Client: The target is an archaeal protein containing an AsnC/Lrp transcription regulator ligand-binding domain: MEKAYMLINTRQGKMRIASSKLKEFKEVIEIHEVYGRFDIVAEVETKNNTELKAFIQNKVQIIEGIRNTEVLLVSDIEEESEEEEKK

The starting nanobody is: QVQLVESGGALVQPGGSLRLSCAASGFTVSDYGIRWYRQAPGKEREWVAYIAPRTGYTSYEDSVKGRFTISRDDARNTVYLQMNSLKPEDTAVYYCAKAGDGPIGQSSRSWGQGTQVTVSS

A model of the two together, with the target as the first chain:
């Protein structure tokens, strides 16, 4: 399983339409319309990295009304917790 | 309070059929994406089927396409999974799940407790 967050800006007046289109995809497991630097934050999940890249390129980036999409991949690193340091 | 309750799991023979139900309360099922997942003992949970909010677009994992159908009854606030042509590899606990709408990084996703489906001759 591969998980990522999409940070999306939309064209003026297109946030609800873009959000509605994104909700149609099985890969989008959580989605929020937000304020600030981005208009939409979505959590996506796919079978593997190849499918994640294809989903973003072929299904997300073609949505009319999306101006920009930045992707943050979720690391599945178990923390070694080193240290913060000692003190 | 958001709650999902799955039911309809049973022991069936290969080739048989079952219909699972996912009864929802605390939210309107047509406002959210609803997914069925399944988990066999010792294996990771896998996605099975999806129904989109409002439009009702559906999609399926490849191994169940043509055999399983997800549907929604808005009047009963319930999602169904009709499973036909069942095979031993469909044996699992089946869960329905609601998409999250809480704060970023804290999922408000809800899962039911699951219903056991066993396909064995």

Where do they meet?

Consultant: Mainly along target residues 23 to 32, which run from a helix through a loop into a strand. The binder's CDR2 covers the helix end, its Arg35 and Trp47 meet the loop, and CDR3 follows the strand. Numbering is sequential along each chain. All structures and outcomes here are computed, with nothing measured in a lab.

Client: Binder Arg109, in CDR3, rests on target Ile29 and forms a salt bridge with Glu43, but sits near the like-charged Lys3. What does Arg109Phe do?

Consultant: Predicted affinity is lower, and no reliable pose emerges. Losing the salt bridge may cost more than relieving the repulsion gains. The starting design remains the current lead.

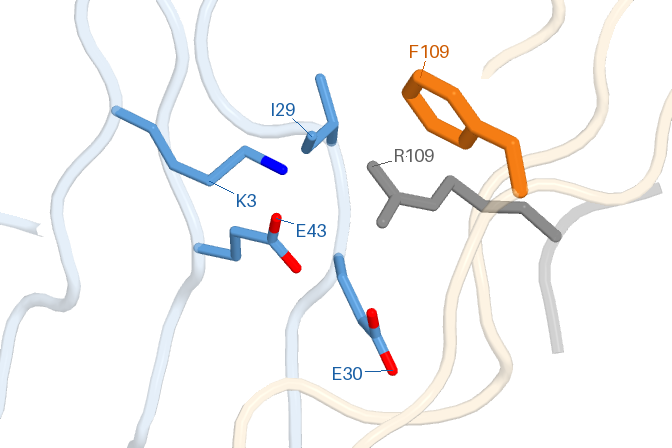
Arg109Phe laid onto the earlier pose, with the old side chain gray, the new one orange, and target Lys3, Ile29, Glu30 and Glu43 blue. These views use one predicted model apiece and draw its polar contacts as dashes; the text follows the consensus of the predictions, so the two can differ.

Client: In CDR1, Arg35 hydrogen-bonds to the target backbone at Lys26 and Val28 and lies against Ile29. What about Arg35Lys?

Consultant: Computed binding goes down, so the mutation is dropped. The pose is uncertain, but positive charge alone seems insufficient here.

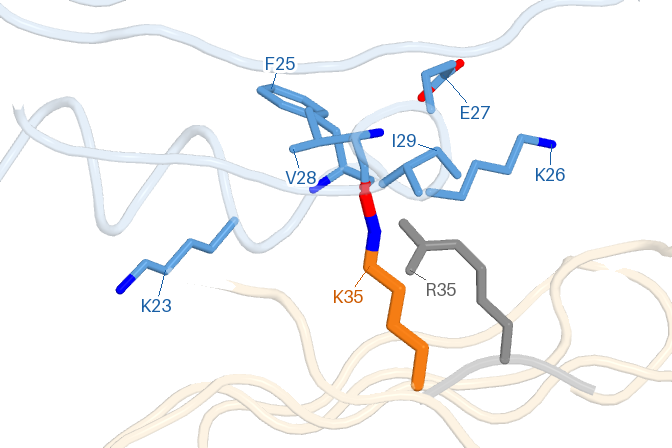
Arg35Lys beside target Lys26, Val28 and Ile29.

Client: Thr55, in CDR2, leans on target Glu24. And Thr55Lys?

Consultant: Predicted affinity is about the same, and the current lead stays. The lysine finds no lasting partner, while binder Ser107 gains a hydrogen bond to target Glu30. A nearby opposite charge does not guarantee a salt bridge.

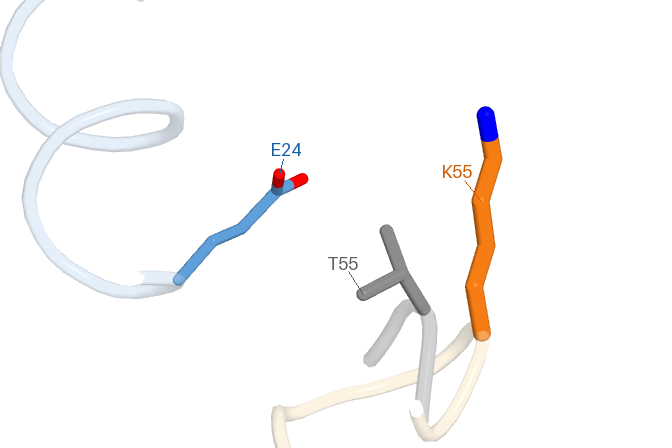
Thr55Lys beside target Glu24.

Client: What about Ser59Gln with Asp101Ser? Ser59 in CDR2 grazes target Lys26, and Asp101 in CDR3 grazes Glu30 and His32.

Consultant: Computed binding goes up sharply, making this design the current lead. Gln59 hydrogen-bonds to the backbone of target Glu24 and lies against Lys26, while Ser101 only brushes Lys23, Ile31 and His32. Glutamine's reach may help, but this design cannot separate the mutations.

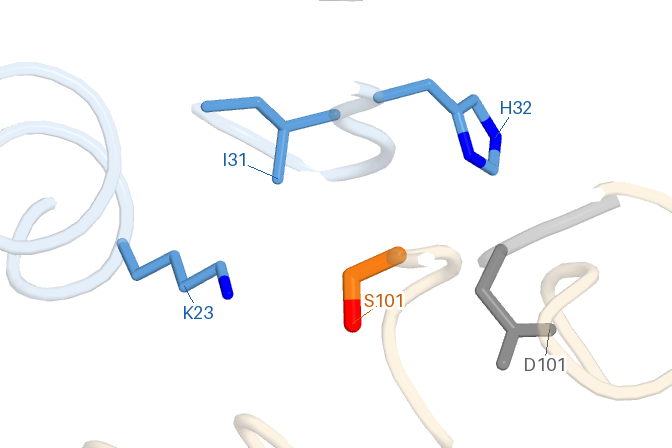
Asp101Ser near target Lys23, Ile31 and His32.

Client: Ala99, in CDR3, hardly reaches target Ile29. How does Ala99Leu fare?

Consultant: Predicted affinity is higher, and the mutation is kept. Leucine nestles among target Lys23, Val28, Ile29 and Ile31, probably covering nonpolar surface that alanine leaves open. Elsewhere, binder Glu61 gains a salt bridge to target Lys47, and binder Tyr37 loses a hydrogen bond to Glu45.

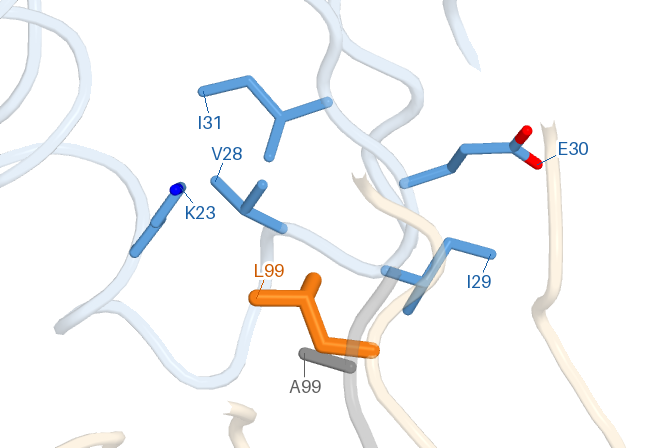
Ala99Leu with target Lys23, Val28, Ile29 and Ile31.

Client: Suppose Gln59Ser comes with Ile104Leu. Gln59 holds target Glu24 and Lys26, and Ile104 in CDR3 now touches Val34.

Consultant: Computed binding goes far down, so neither is kept. Ser59 only skims target Lys26, Leu104 sits against His32, and binder Glu44 loses its hydrogen bond to the target's Met1 backbone. The missing glutamine contacts are a plausible cause, though Leu104 may contribute.

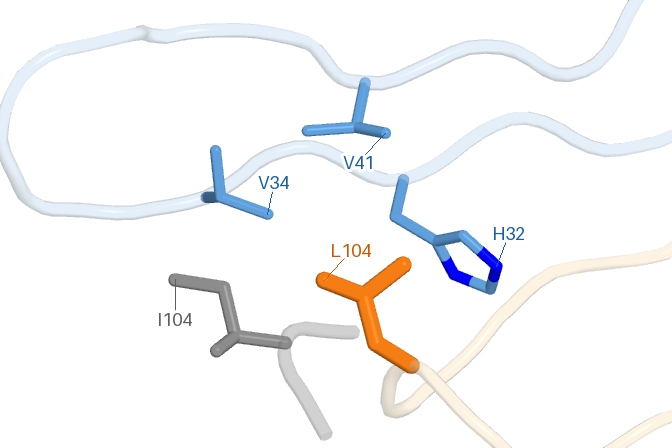
Ile104Leu near target His32, Val34 and Val41, with the old binder laid onto the new pose.

Client: What does Arg35Lys do in the current lead, where Arg35 still contacts target Lys26, Val28 and Ile29?

Consultant: Predicted affinity is much lower, and arginine stays. Lysine keeps the hydrogen bond to target Lys26 but loses the Val28 bond and the Ile29 packing. Its slimmer tip probably covers too little of this patch.

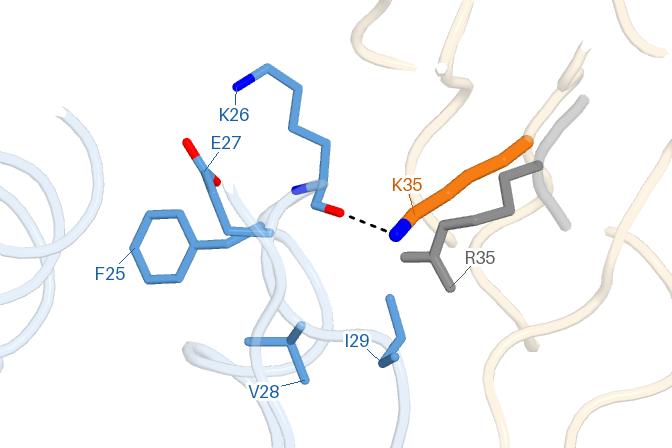
Arg35Lys with target residues Phe25 through Ile29.

Client: Tyr57, in CDR2, has no consistent target contact. What happens with Tyr57Ser?

Consultant: Computed binding goes up, and this becomes the current lead. Serine just brushes target Glu24, while binder Glu44 and Ile104 lose their contacts with Met1 and Val34, respectively. These contacts don't explain the gain.

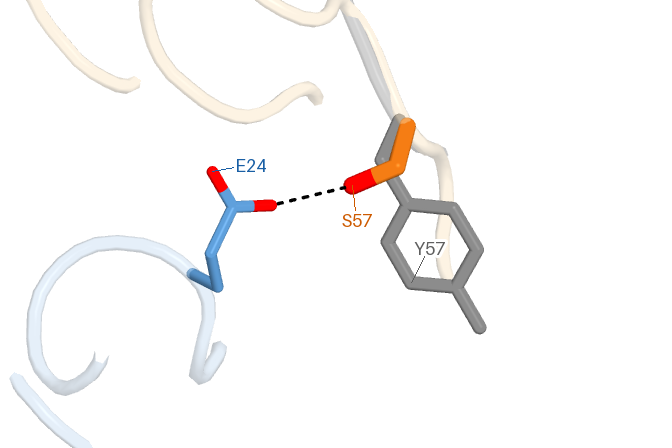
Tyr57Ser beside target Glu24.

Client: And Gln59Trp with Gly100Tyr? Gln59 meets target Glu24 and Lys26, while Gly100 in CDR3 pairs backbone to backbone with Ile29 and Ile31.

Consultant: This design has far lower predicted affinity and is set aside. It has no dependable pose. A large ring at position 100 might disrupt the backbone pairing, but either mutation could be responsible.

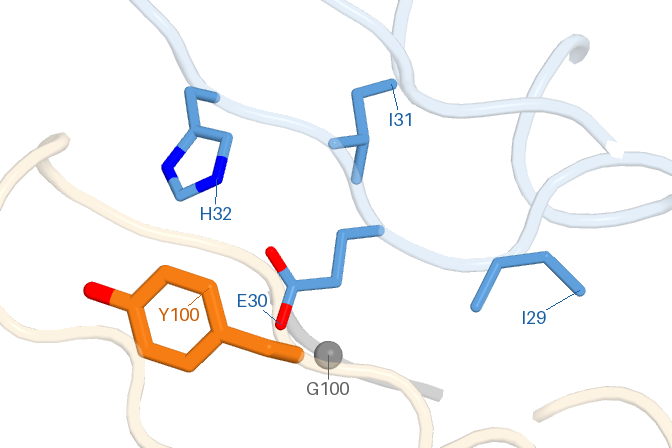
Gly100Tyr with target residues Ile29 through His32.

Client: What about Gln59Ile alone, at that same contact with target Glu24 and Lys26?

Consultant: Computed binding goes down, so glutamine stays. Isoleucine still lies against target Lys26, but its side chain cannot hydrogen-bond to the Glu24 backbone, which suggests that bond matters.

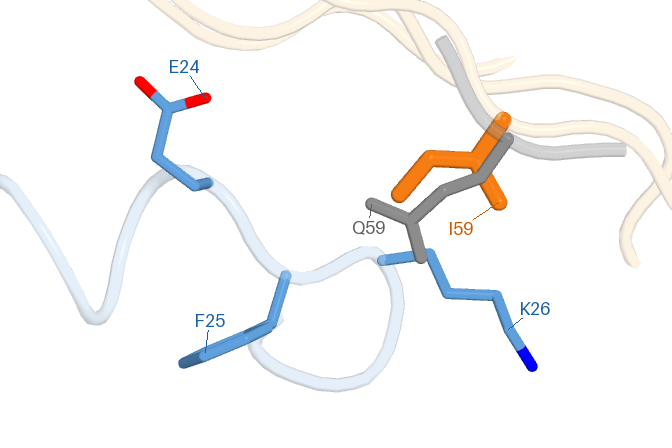
Gln59Ile with target Glu24, Phe25 and Lys26.

Client: Pro53 in CDR2 rests on target Lys23, and binder Arg109 still meets Ile29 and Glu43, near Lys3. How do Pro53Tyr and Arg109Lys fare together?

Consultant: Predicted affinity is much lower, leaving the current lead unchanged. Tyr53 hydrogen-bonds to target Ser20 and touches Lys23 and Glu24, while Lys109 forms salt bridges with Glu30 and Glu43 but leaves Ile29. Other contacts appear too, yet binder Gln59 loses its bond to the Glu24 backbone. Those losses may outweigh the additions, with neither mutation singled out.

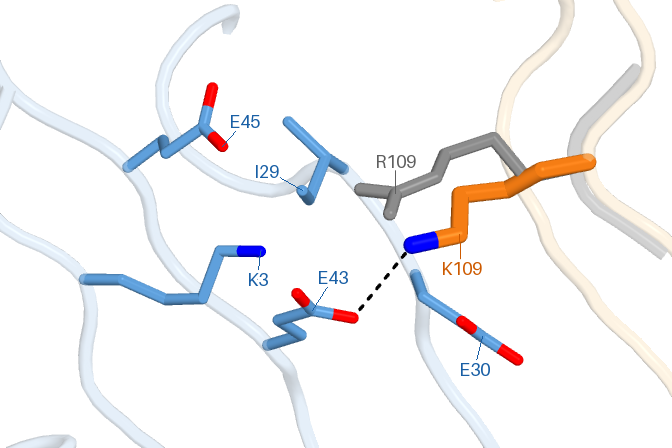
Arg109Lys with target Lys3, Ile29, Glu30, Glu43 and Glu45.

Client: Tyr50, in CDR2, hydrogen-bonds to the target's Lys23 backbone and lies against Phe25 and Lys26. What about Tyr50Arg?

Consultant: Computed binding goes down steeply, and tyrosine stays. The binder cannot be placed with confidence. Arginine removes the ring and brings positive charge near target lysines, and either could hurt.

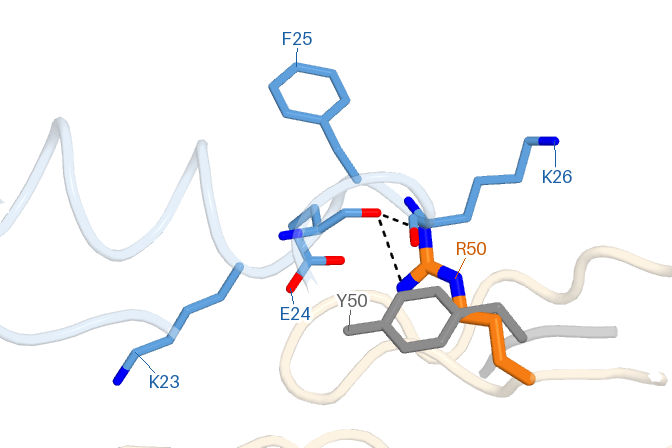
Tyr50Arg with target residues Lys23 through Lys26.

Client: And Pro53Glu with Ser101His? Pro53 sits on target Lys23, and Ser101 lightly touches Lys23, Ile31 and His32.

Consultant: Predicted affinity is far lower, so both are dropped. Glu53 forms salt bridges with target Arg16 and Lys23, and His101 grazes Glu30, but the pose shifts. Binder Arg35 changes backbone partners and leaves Ile29, and binder Tyr50 loses its bond to Lys23. The new charge pairs may not compensate for that rearrangement, which either mutation could cause.

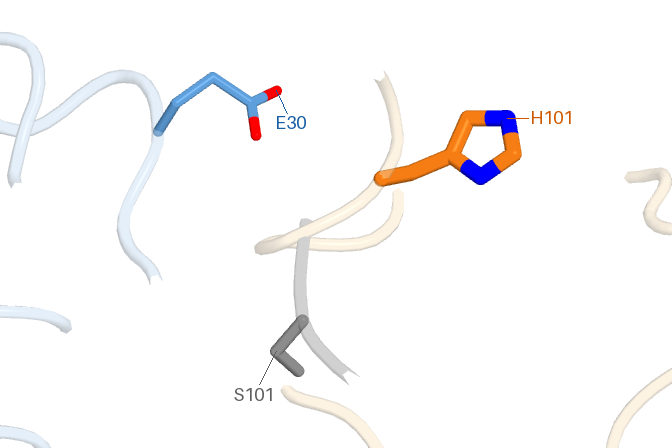
Ser101His near target Glu30, with the old binder laid onto the new pose.

Client: Binder Leu99 sits among target Lys23, Val28, Ile29 and Ile31. What does Leu99Lys do?

Consultant: Computed binding goes down a long way, and leucine stays. There is no trustworthy pose, but a charge probably suits this largely nonpolar patch poorly, especially beside target Lys23.

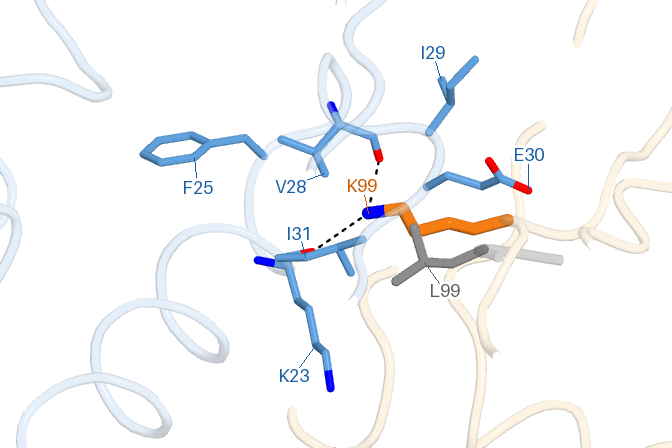
Leu99Lys with target Lys23, Val28, Ile29 and Ile31.

Client: Binder Thr55 now only skims target Glu24. How about Thr55Ser?

Consultant: Predicted affinity is essentially unchanged, so threonine remains. Serine hydrogen-bonds to target Glu24, and binder Glu44 regains its bond to Met1. Such bonds may do little more than replace bonds to water.

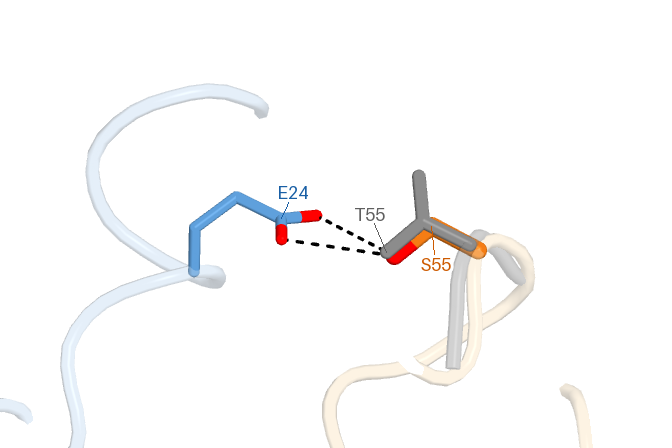
Thr55Ser beside target Glu24.

Client: And Arg35Trp? Arg35 still bonds to the target backbone at Lys26 and Val28 and touches Ile29.

Consultant: Computed binding goes up, and this design becomes the current lead. Tryptophan keeps the bond to target Lys26 and spreads across Lys26, Val28 and Ile29, although binder Leu99 loses contact with Val28 and binder Glu61 loses its salt bridge. Taken with the lysine results, this suggests that broad packing matters more here than charge.

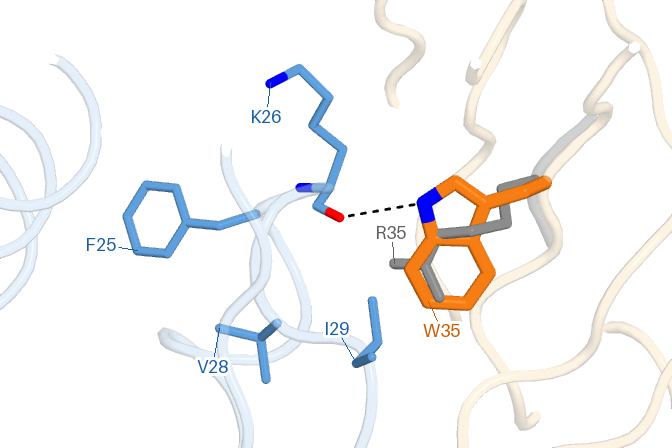
Arg35Trp with target Phe25, Lys26, Val28 and Ile29.

Client: Which design is best overall?

Consultant: The one carrying Arg35Trp, Tyr57Ser, Ser59Gln, Ala99Leu and Asp101Ser. Its modelled interface is confident, and its predicted affinity is far higher than the start's. Its sequence is: QVQLVESGGALVQPGGSLRLSCAASGFTVSDYGIWWYRQAPGKEREWVAYIAPRTGSTQYEDSVKGRFTISRDDARNTVYLQMNSLKPEDTAVYYCAKLGSGPIGQSSRSWGQGTQVTVSS

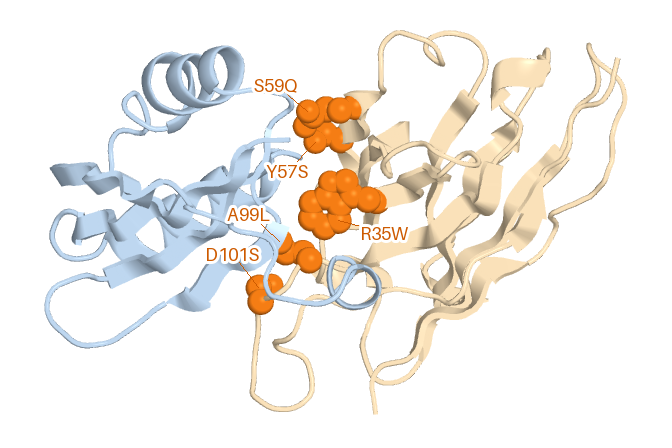
The whole final complex, with the target pale blue, the binder pale orange, and side chains that differ from the start as orange spheres.

Client: So what does this target want from a binder?

Consultant: The predictions favor hydrogen bonds to its backbone from Lys23 to Ile31, with close packing around them. On the binder, that means a broad hydrogen-bond donor such as tryptophan at 35, tyrosine at 50, the long polar glutamine at 59 and a hydrophobic leucine at 99. Gly100 pairs with the target strand and Pro53 rests on the helix, though neither is varied alone. Serine is preferred to tyrosine at 57, and arginine to phenylalanine at 109, while 55 tolerates lysine or serine.

They disfavor lysine at 35 or 99, arginine at 50, and giving up Gln59's hydrogen bond. Designs that add salt bridges while disturbing those bonds to the target backbone also have much lower predicted affinity.